# Side-chain substitutions in a minibinder against protein S100

The target is protein S100.

Target sequence: MPTQLESAMDTLIRVFHHYSAKEGDKYKLNKGELKQLLTSELTDFLSCQKDPQLVDKIMKDLDSNKDNEVDFNEFVVLVAALTVACNDFFEEQMRKKENS

Starting binder sequence: MSIEELIEEIERLAEESLEIVEEMGDDSKETRAMRTTLILQLAIAAYILYMGGIDPETDERILTAEIESLRKLKEALEN

In silico complex, binder last:
């Protein structure tokens, strides 16, 4: 039986492939597919982040091949950066609530 | 810390934080987003552990940033 870690990893891989397989290279996400993945699967995650340019900024920094597409490893780096940014946002909101 | 030690610490911090989030008991967008973020952090750690990740330097950088982020979040959740 899969562990909680294995299940989370499997879900992430399956979701990536669901969107990457729609158009073009079936194993890479273009910018539109990435935005669709984030808005469709991670809606609540993104709703606590108010910078509409954050994904574009990170994608530009990660696109080492300059092809405007993201492979799974680059997607992992992107998601990791987003989780840190979102945790910083949550921490800030929690501190404001306690100090208000 | 080794990669394995970093992953163990992330698992501990994320699971402890998830317990606090579950005890909050609300279904707000903020609470769901925190749960999703914690689950994503676990998924990344699992990818590095089980699938070999990206490369050792990148993996360590990711894990280190996630741990610092989790420590700050967990402290804020506990206060």
């Amino acid at each position: 039986m899969p562990t909680q870690l294995e299940s989370a990893m499997d879900t992430l891989i399956r979701v990536f492939h669901h969107y990457s397989a729609k158009e073009g290279d079936k194993y890479k996400l273009n910018k539109g597919e990435l935005k669709q993945l984030l808005t469709s699967e991670l809606t609540d995650f993104l709703s606590c982040q108010k910078d509409p340019q954050l994904v574009d900024k990170i994608m530009k920094d990660l696109d080492s091949n300059k092809d405007n597409e993201v492979d799974f490893n680059e997607f992992v780096v992107l998601v990791a950066a987003l989780t840190v940014a979102c945790n910083d946002f949550f921490e800030e909101q929690m501190r404001k609530k306690e100090n208000s | 810390m080794s990669i394995e030690e970093l992953i163990e610490e992330i698992e501990r911090l994320a699971e402890e934080s998830l317990e606090i989030v579950e005890e909050m008991g609300d279904d707000s967008k903020e609470t769901r987003a925190m749960r999703t973020t914690l689950i994503l952090q676990l998924a990344i750690a699992a990818y590095i552990l089980y699938m070999g990740g990206i490369d050792p330097e990148t993996d360590e950088r990711i894990l280190t940033a996630e741990i610092e982020s989790l420590r700050k979040l967990k402290e804020a959740l506990e206060n």

All structures and effects on binding described here are a model's predictions, plausible perhaps, but never measured.

## 1. Positions 46, 51 and 72

The first candidate mutates binder Ala46 to Gly, Met51 to Phe and Lys72 to Arg. Predicted affinity increases, and it becomes the running best. On helix 2, Phe51 keeps the contact with target Met9 and extends to Ile13, while Gly46 largely withdraws from target Leu5 and Met9. On helix 3, Arg72 forms salt bridges with target Asp88 and Glu91, where lysine only lay against Glu91. Either new interaction could contribute.

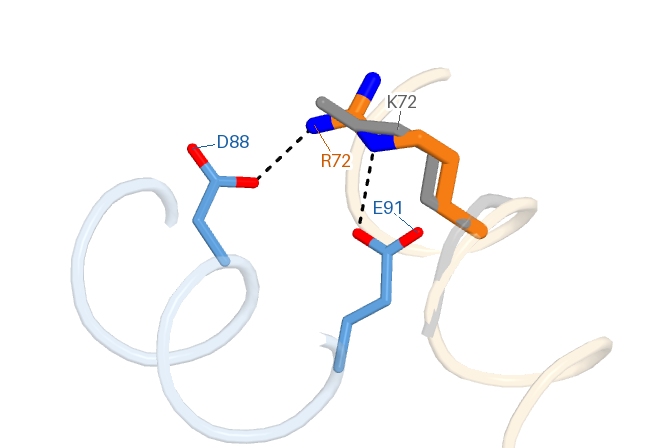
Lys72 to Arg beside target Asp88 and Glu91, with the old side chain gray, the new one orange and target residues blue. Here and below, any dashes link polar atoms that lie close in one sampled model; a bond that most other predictions lack is treated as absent in the text.

## 2. Positions 29, 33 and 46

Mutating Lys29 to Val, Ala33 to Leu and Gly46 to Val brings a large predicted loss. Leu33 adds contacts with target Asp44 and Phe45, and Val46 rests against target Leu5 and Met9. However, binder Thr37 loses target Phe45 and Phe90, suggesting that the added bulk displaces helix 2.

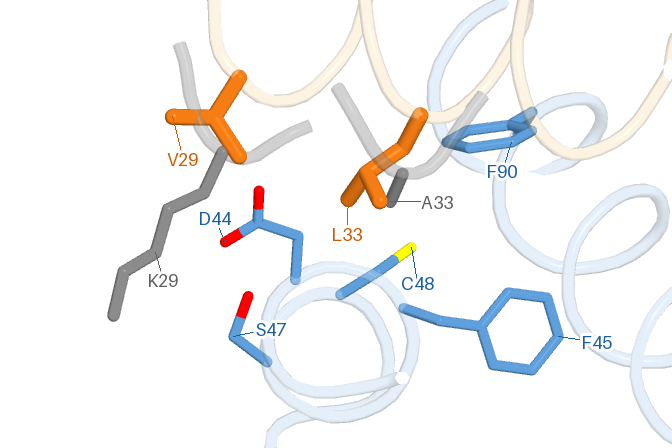
Ala33 to Leu and Lys29 to Val, with target Asp44, Phe45, Ser47, Cys48 and Phe90.

## 3. Positions 43, 46, 51 and 66

With Ala43 to Ser, Gly46 to Asn, Phe51 to Pro and Glu66 to Lys, the candidate comes out far behind in the prediction. It cannot be placed reliably on the target. Serine and asparagine would bring polar groups to the nonpolar patch around target Leu5, Ala8 and Leu12, and proline may distort helix 2.

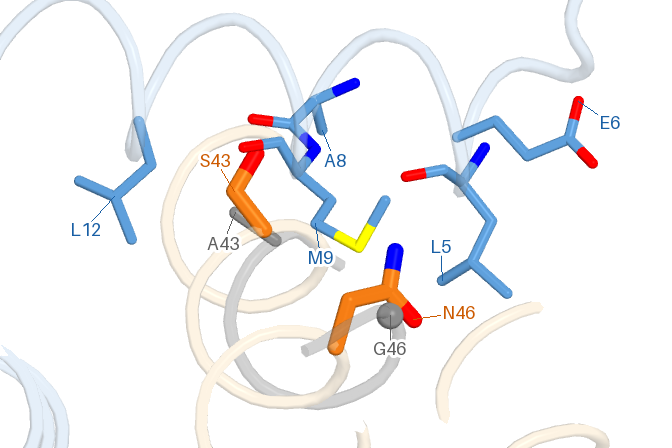
Ala43 to Ser and Gly46 to Asn, laid onto the earlier pose near target Leu5, Ala8, Met9 and Leu12.

## 4. Positions 30, 46 and 54

Glu30 to Trp, Gly46 to Val and Ile54 to His are expected to make a much weaker binder. Trp30 trades a salt bridge to target Lys97 for contacts with Phe90, Gln93 and Met94. In the loop, His54 loses target Val76, and binder Tyr50 also gives up its hydrogen bond to target Glu6. The added aromatic surface apparently cannot compensate.

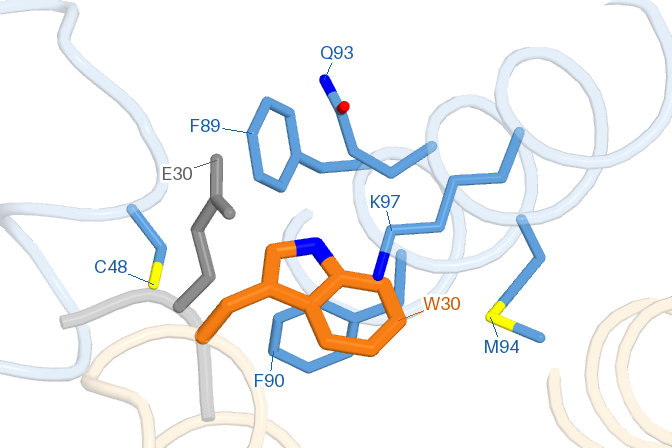
Glu30 to Trp, with target Phe90, Gln93, Met94 and Lys97.

## 5. Positions 39, 42, 66 and 69

This candidate combines binder Ile39 to Met, Leu42 to Val, Glu66 to Thr and Ser69 to Thr. Predicted affinity decreases sharply. Met39 only grazes target Ala8, and helix 3 loses its hydrogen bonds to target Thr83 and Asn87. The new β-branched residues may also destabilize their helices.

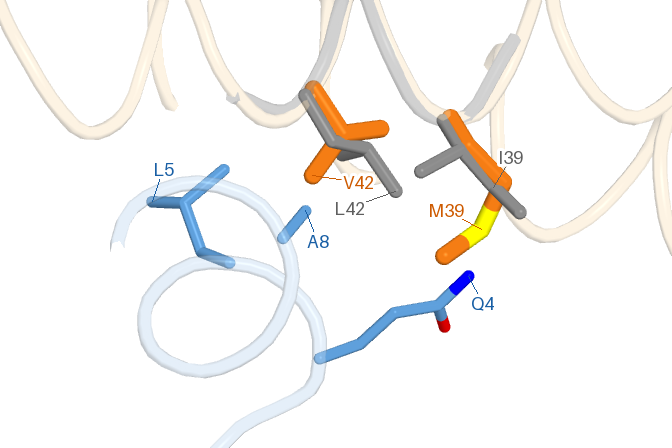
Binder Leu42 to Val and Ile39 to Met, with target Gln4, Leu5 and Ala8.

## 6. Positions 8, 15 and 38

Glu8 to Arg, Glu15 to Leu and Leu38 to Phe give a predicted gain and are carried forward. On helix 1, Leu15 settles against target Gln4, which glutamate only skimmed. Arg8 and Phe38 make marginal contact with target Leu5 and Asn87, respectively, and binder Glu75 gains a salt bridge to target Arg95, so the benefit may be partly indirect.

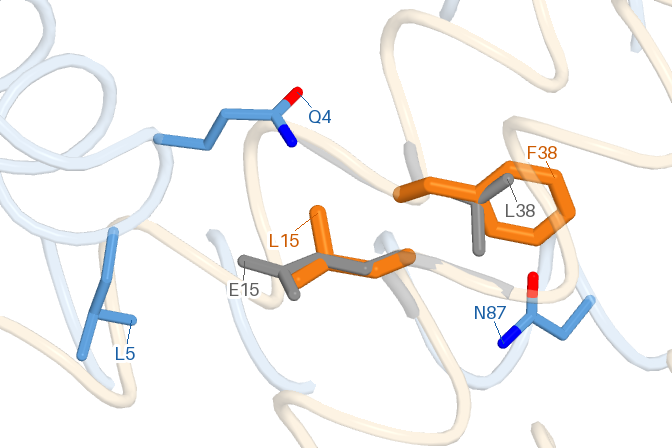
Glu15 to Leu and Leu38 to Phe, with target Gln4, Leu5 and Asn87.

## 7. Positions 54, 72 and 76

Changing Ile54 to Thr, Arg72 to Tyr and Ala76 to Arg lowers predicted affinity greatly. Although Arg76 pairs with target Glu98 and Tyr72 hydrogen-bonds to target Arg95, the salt bridges to target Asp88, Glu91 and Arg95 disappear. The smaller, more polar Thr54 also leaves target Val76.

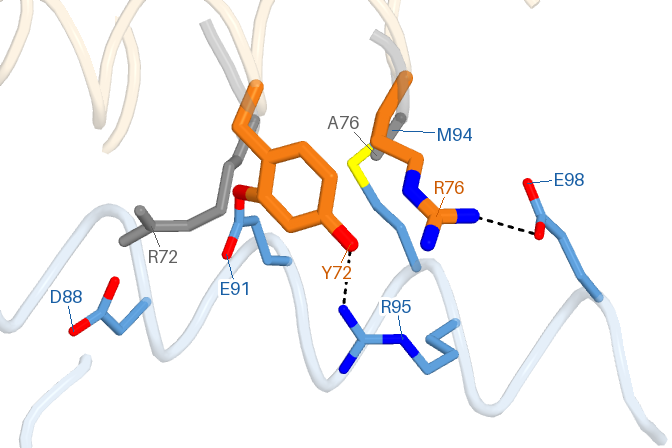
Arg72 to Tyr and Ala76 to Arg, with target Asp88, Glu91, Met94, Arg95 and Glu98.

## 8. Positions 29, 32, 38 and 73

The candidate carrying Lys29 to Asn, Arg32 to Asn, Phe38 to Met and Leu73 to Met comes out behind in the prediction. Neutral Asn32 still meets target Asp44 but cannot form arginine's salt bridge. Met73 loses target Glu91, and binder Glu75 parts from target Arg95. Reduced charge pairing is a plausible cause.

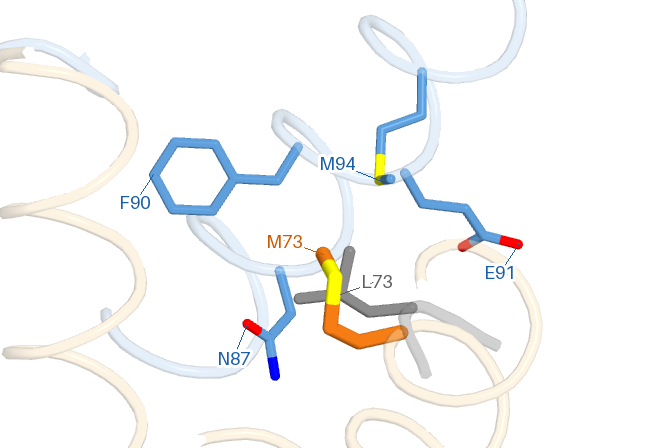
Leu73 to Met, with target Asn87, Phe90, Glu91 and Met94.

## 9. Positions 39, 43, 44 and 76

Ile39 to Phe, Ala43 to Ile, Ile44 to Ala and Ala76 to Val produce a large predicted loss. Ile44 lay against target Val76, Val79 and Ala80, a hydrophobic patch that alanine scarcely reaches. Ile43 contacts target Leu5 in place of Leu12, perhaps because it is too large for alanine's niche.

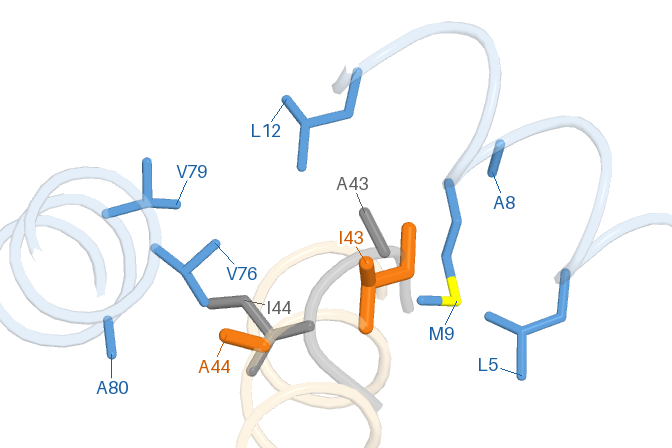
Ala43 to Ile and Ile44 to Ala, with target Leu5, Ala8, Leu12, Val76, Val79 and Ala80.

## 10. Positions 37, 40, 44 and 73

With Thr37 to Gln, Leu40 to Tyr, Ile44 to Phe and Leu73 to Val, the candidate is expected to be a far weaker binder. No dependable complex emerges. In the running best, Leu40 and Ile44 both meet target Val79, and aromatic rings may overfill this central region.

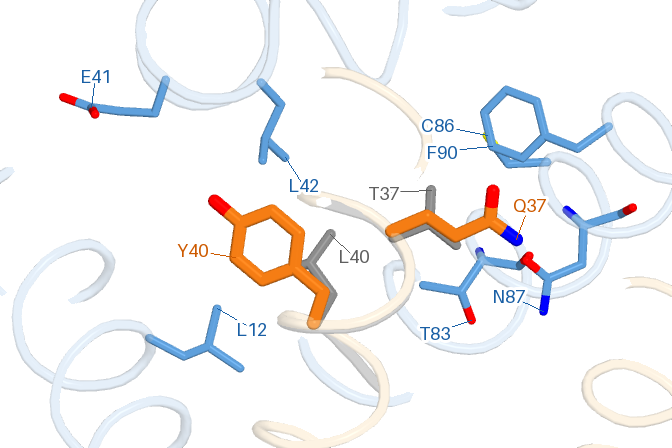
Leu40 to Tyr and Thr37 to Gln, laid onto the earlier pose near target Leu42, Thr83, Cys86 and Phe90.

## 11. Positions 7, 23, 33 and 66

This candidate mutates Ile7 to Val, Glu23 to Arg, Ala33 to Gly and Glu66 to His. It comes out ahead in the prediction and becomes the running best. His66 lies against target Ala80 and Thr83, replacing glutamate's hydrogen bond to Thr83 with one to the Ala80 backbone. Binder Glu30 gains target Phe90 and Met94, possibly because Gly33 allows a closer approach, and binder Glu11 gains target Leu5. Val7 makes little contact and Arg23 none that persists.

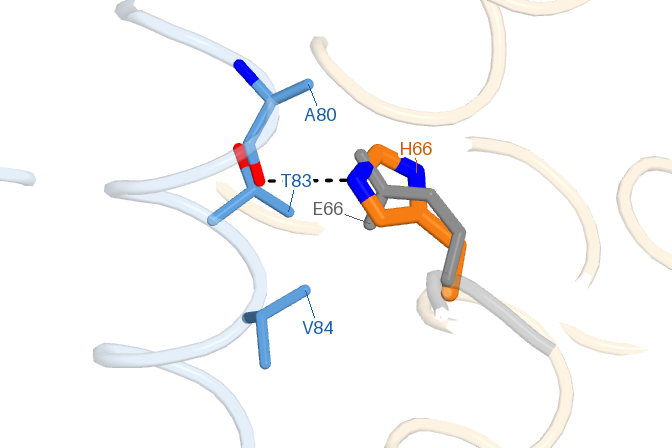
Glu66 to His, with target Ala80, Thr83 and Val84.

## 12. Positions 30, 43 and 76

After Glu30 to Lys, Ala43 to Asp and Ala76 to Pro, predicted affinity decreases steeply. The binding mode is uncertain, but each mutation has a likely cost. Asp43 would bury a charge against target Ala8 and Leu12, Lys30 would repel target Lys97, and Pro76 could disrupt helix 3.

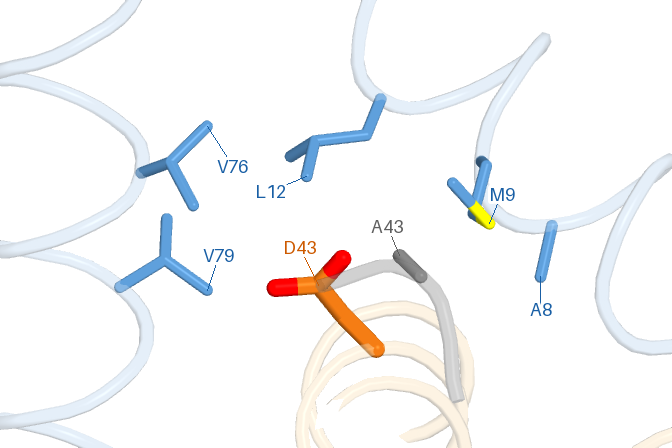
Ala43 to Asp, with target Ala8, Met9, Leu12, Val76 and Val79.

## 13. Positions 50, 54 and 77

Tyr50 to Lys, Ile54 to Pro and Leu77 to Glu leave the candidate far behind in the prediction. Its placement is too doubtful to interpret. The replaced residues covered target Met9, Val76 and Met94, respectively, so lost hydrophobic contact is a reasonable inference.

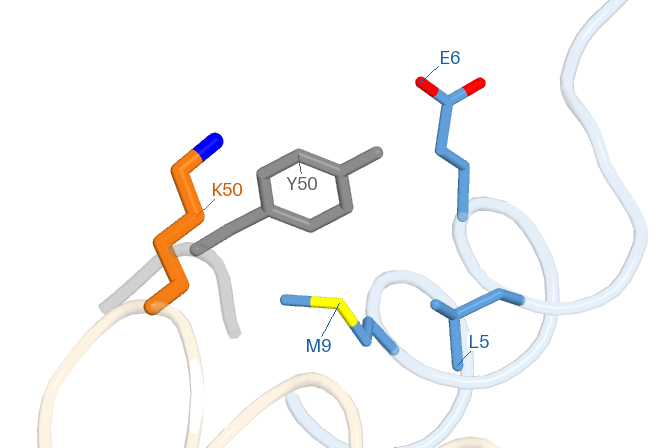
Tyr50 to Lys, with target Leu5, Glu6 and Met9.

## 14. Positions 15, 33 and 40

Two reversions, Leu15 to Glu and Gly33 to Ala, accompany Leu40 to Ile, and the result is a predicted loss. Ile40 retains target Phe45 and Val79 but misses target Leu42, suggesting that branching matters here. Ala33 adds contact with target Asp44 and Phe90, whereas helix 1 loosens from target Gln4 and Leu5.

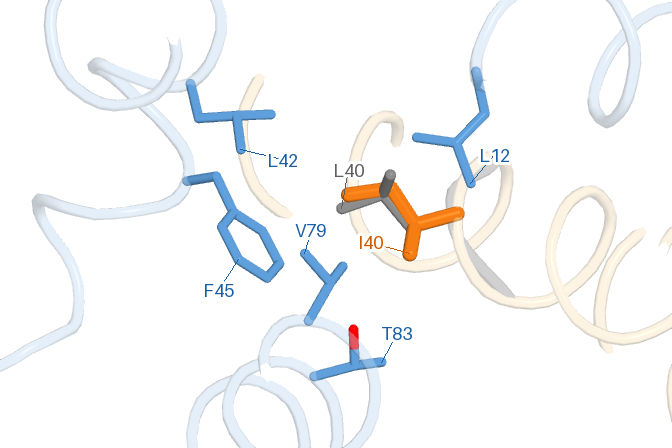
Leu40 to Ile, with target Leu42, Phe45 and Val79.

## 15. Positions 38, 46 and 72

Mutating Phe38 to Tyr, Gly46 to Ser and Arg72 to Asn is expected to give a much weaker binder. Ser46 hydrogen-bonds to the backbone of target Leu5, but binder Tyr50, one turn away, loses its bond to target Glu6 and its contact with Met9. Asn72 forfeits the salt bridge to target Glu91. These losses seem to outweigh the new bond.

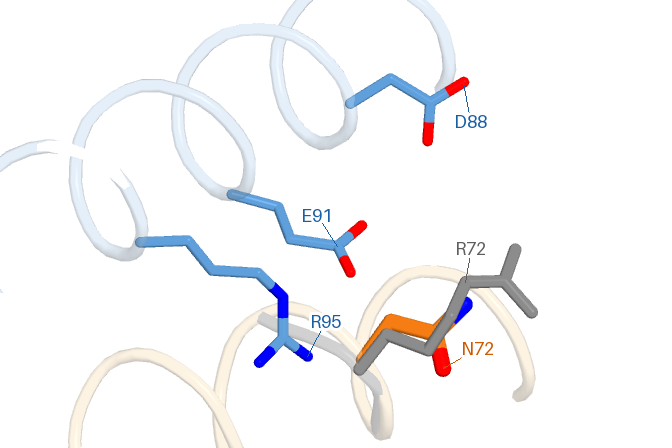
Arg72 to Asn, with target Asp88, Glu91 and Arg95.

## 16. Positions 15, 34, 47 and 73

With Leu15 to Arg, Met34 to Val, Tyr47 to Asp and Leu73 to Met, predicted affinity falls sharply and the binder finds no convincing orientation. Tyr47 covered target Phe72 and Val76 while hydrogen-bonding to Asn73. A short, charged aspartate probably suits that surface poorly, although its effect is not isolated.

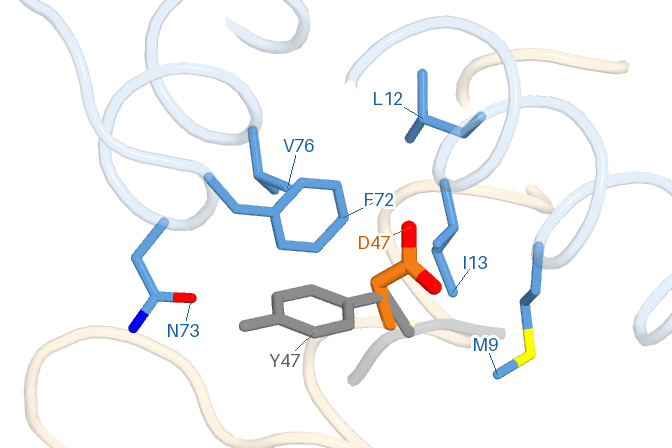
Tyr47 to Asp, with target Phe72, Asn73 and Val76.

## 17. Positions 8, 29 and 30

Arg8 to Glu, Lys29 to Glu and Glu30 to Met put the candidate behind in the prediction. Glu29 gains a hydrogen bond to target Ser47, but Met30, lying against target Phe90 and Gln93, cannot keep the salt bridge to Lys97. As with tryptophan here, nonpolar contact may be a poor exchange for charge pairing. Binder Glu11 also loses target Leu5.

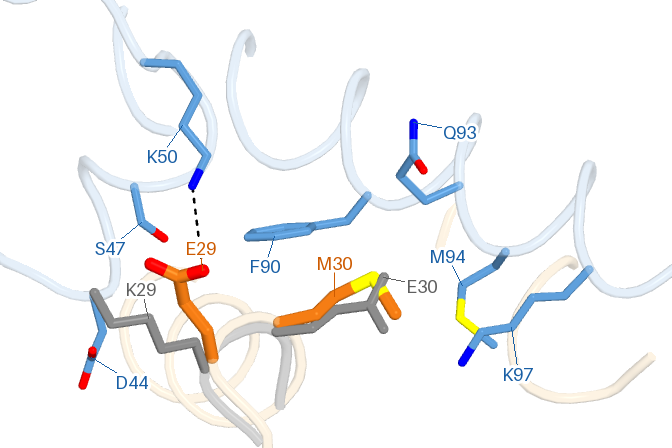
Glu30 to Met and Lys29 to Glu, with target Ser47, Phe90, Gln93 and Lys97.

## 18. Positions 8, 50 and 72

Arg8 to Ala, Tyr50 to Trp and Arg72 to Ile cause a large predicted loss. The modelled complex is unreliable, so its contacts offer no explanation. Chemically, tryptophan lacks the hydroxyl that probably bonded to target Glu6, and isoleucine cannot form a salt bridge with target Glu91.

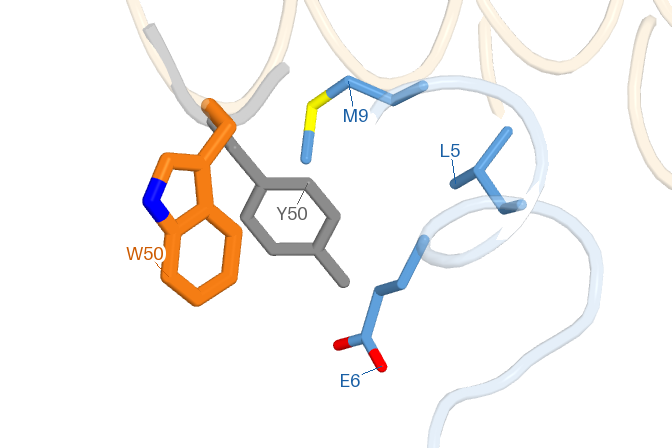
Tyr50 to Trp, laid onto the earlier pose near target Leu5, Glu6 and Met9.

## What the predictions favor

Candidate 11 is the overall best and is expected to be a far stronger binder than the starting design. It carries the mutations of candidates 1, 6 and 11, and its interface is predicted with confidence.

Final binder sequence: MSIEELVREIERLALESLEIVERMGDDSKETRGMRTTFILQLAIAGYILYFGGIDPETDERILTAHIESLRRLKEALEN

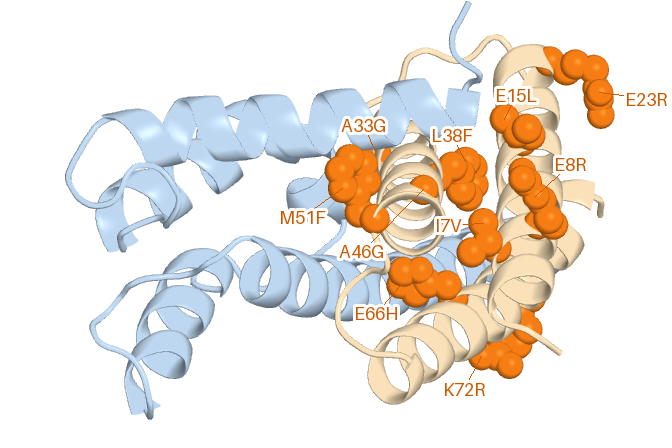
The final complex, with the target pale blue, the binder pale orange and side chains that differ from the start as orange spheres.

Because mutations always came in groups, preferences at single positions are inferred. The predictions favor a closely fitted hydrophobic face on helix 2: Leu40 against target Leu42, Phe45 and Val79, and Ile44 against target Val76, Val79 and Ala80. Aromatic Tyr47, Tyr50 and Phe51 cover target Phe72, Met9 and Ile13, and the loop's Ile54 meets target Val76. Binder positions 33, 43 and 46 do best when very small.

Around this core, the favored residues are hydrogen-bonding or charged. Binder Gln41 and Ser69 bond to target Asn87, and His66 to the backbone of target Ala80. Binder Glu30, Arg32 and Arg72 pair with target Lys97, Asp44 and Glu91, respectively.

The predictions disfavor bulk at the small positions, charge in the hydrophobic core, resizing Ile44, introducing proline at the interface, and surrendering salt bridges for extra surface contact.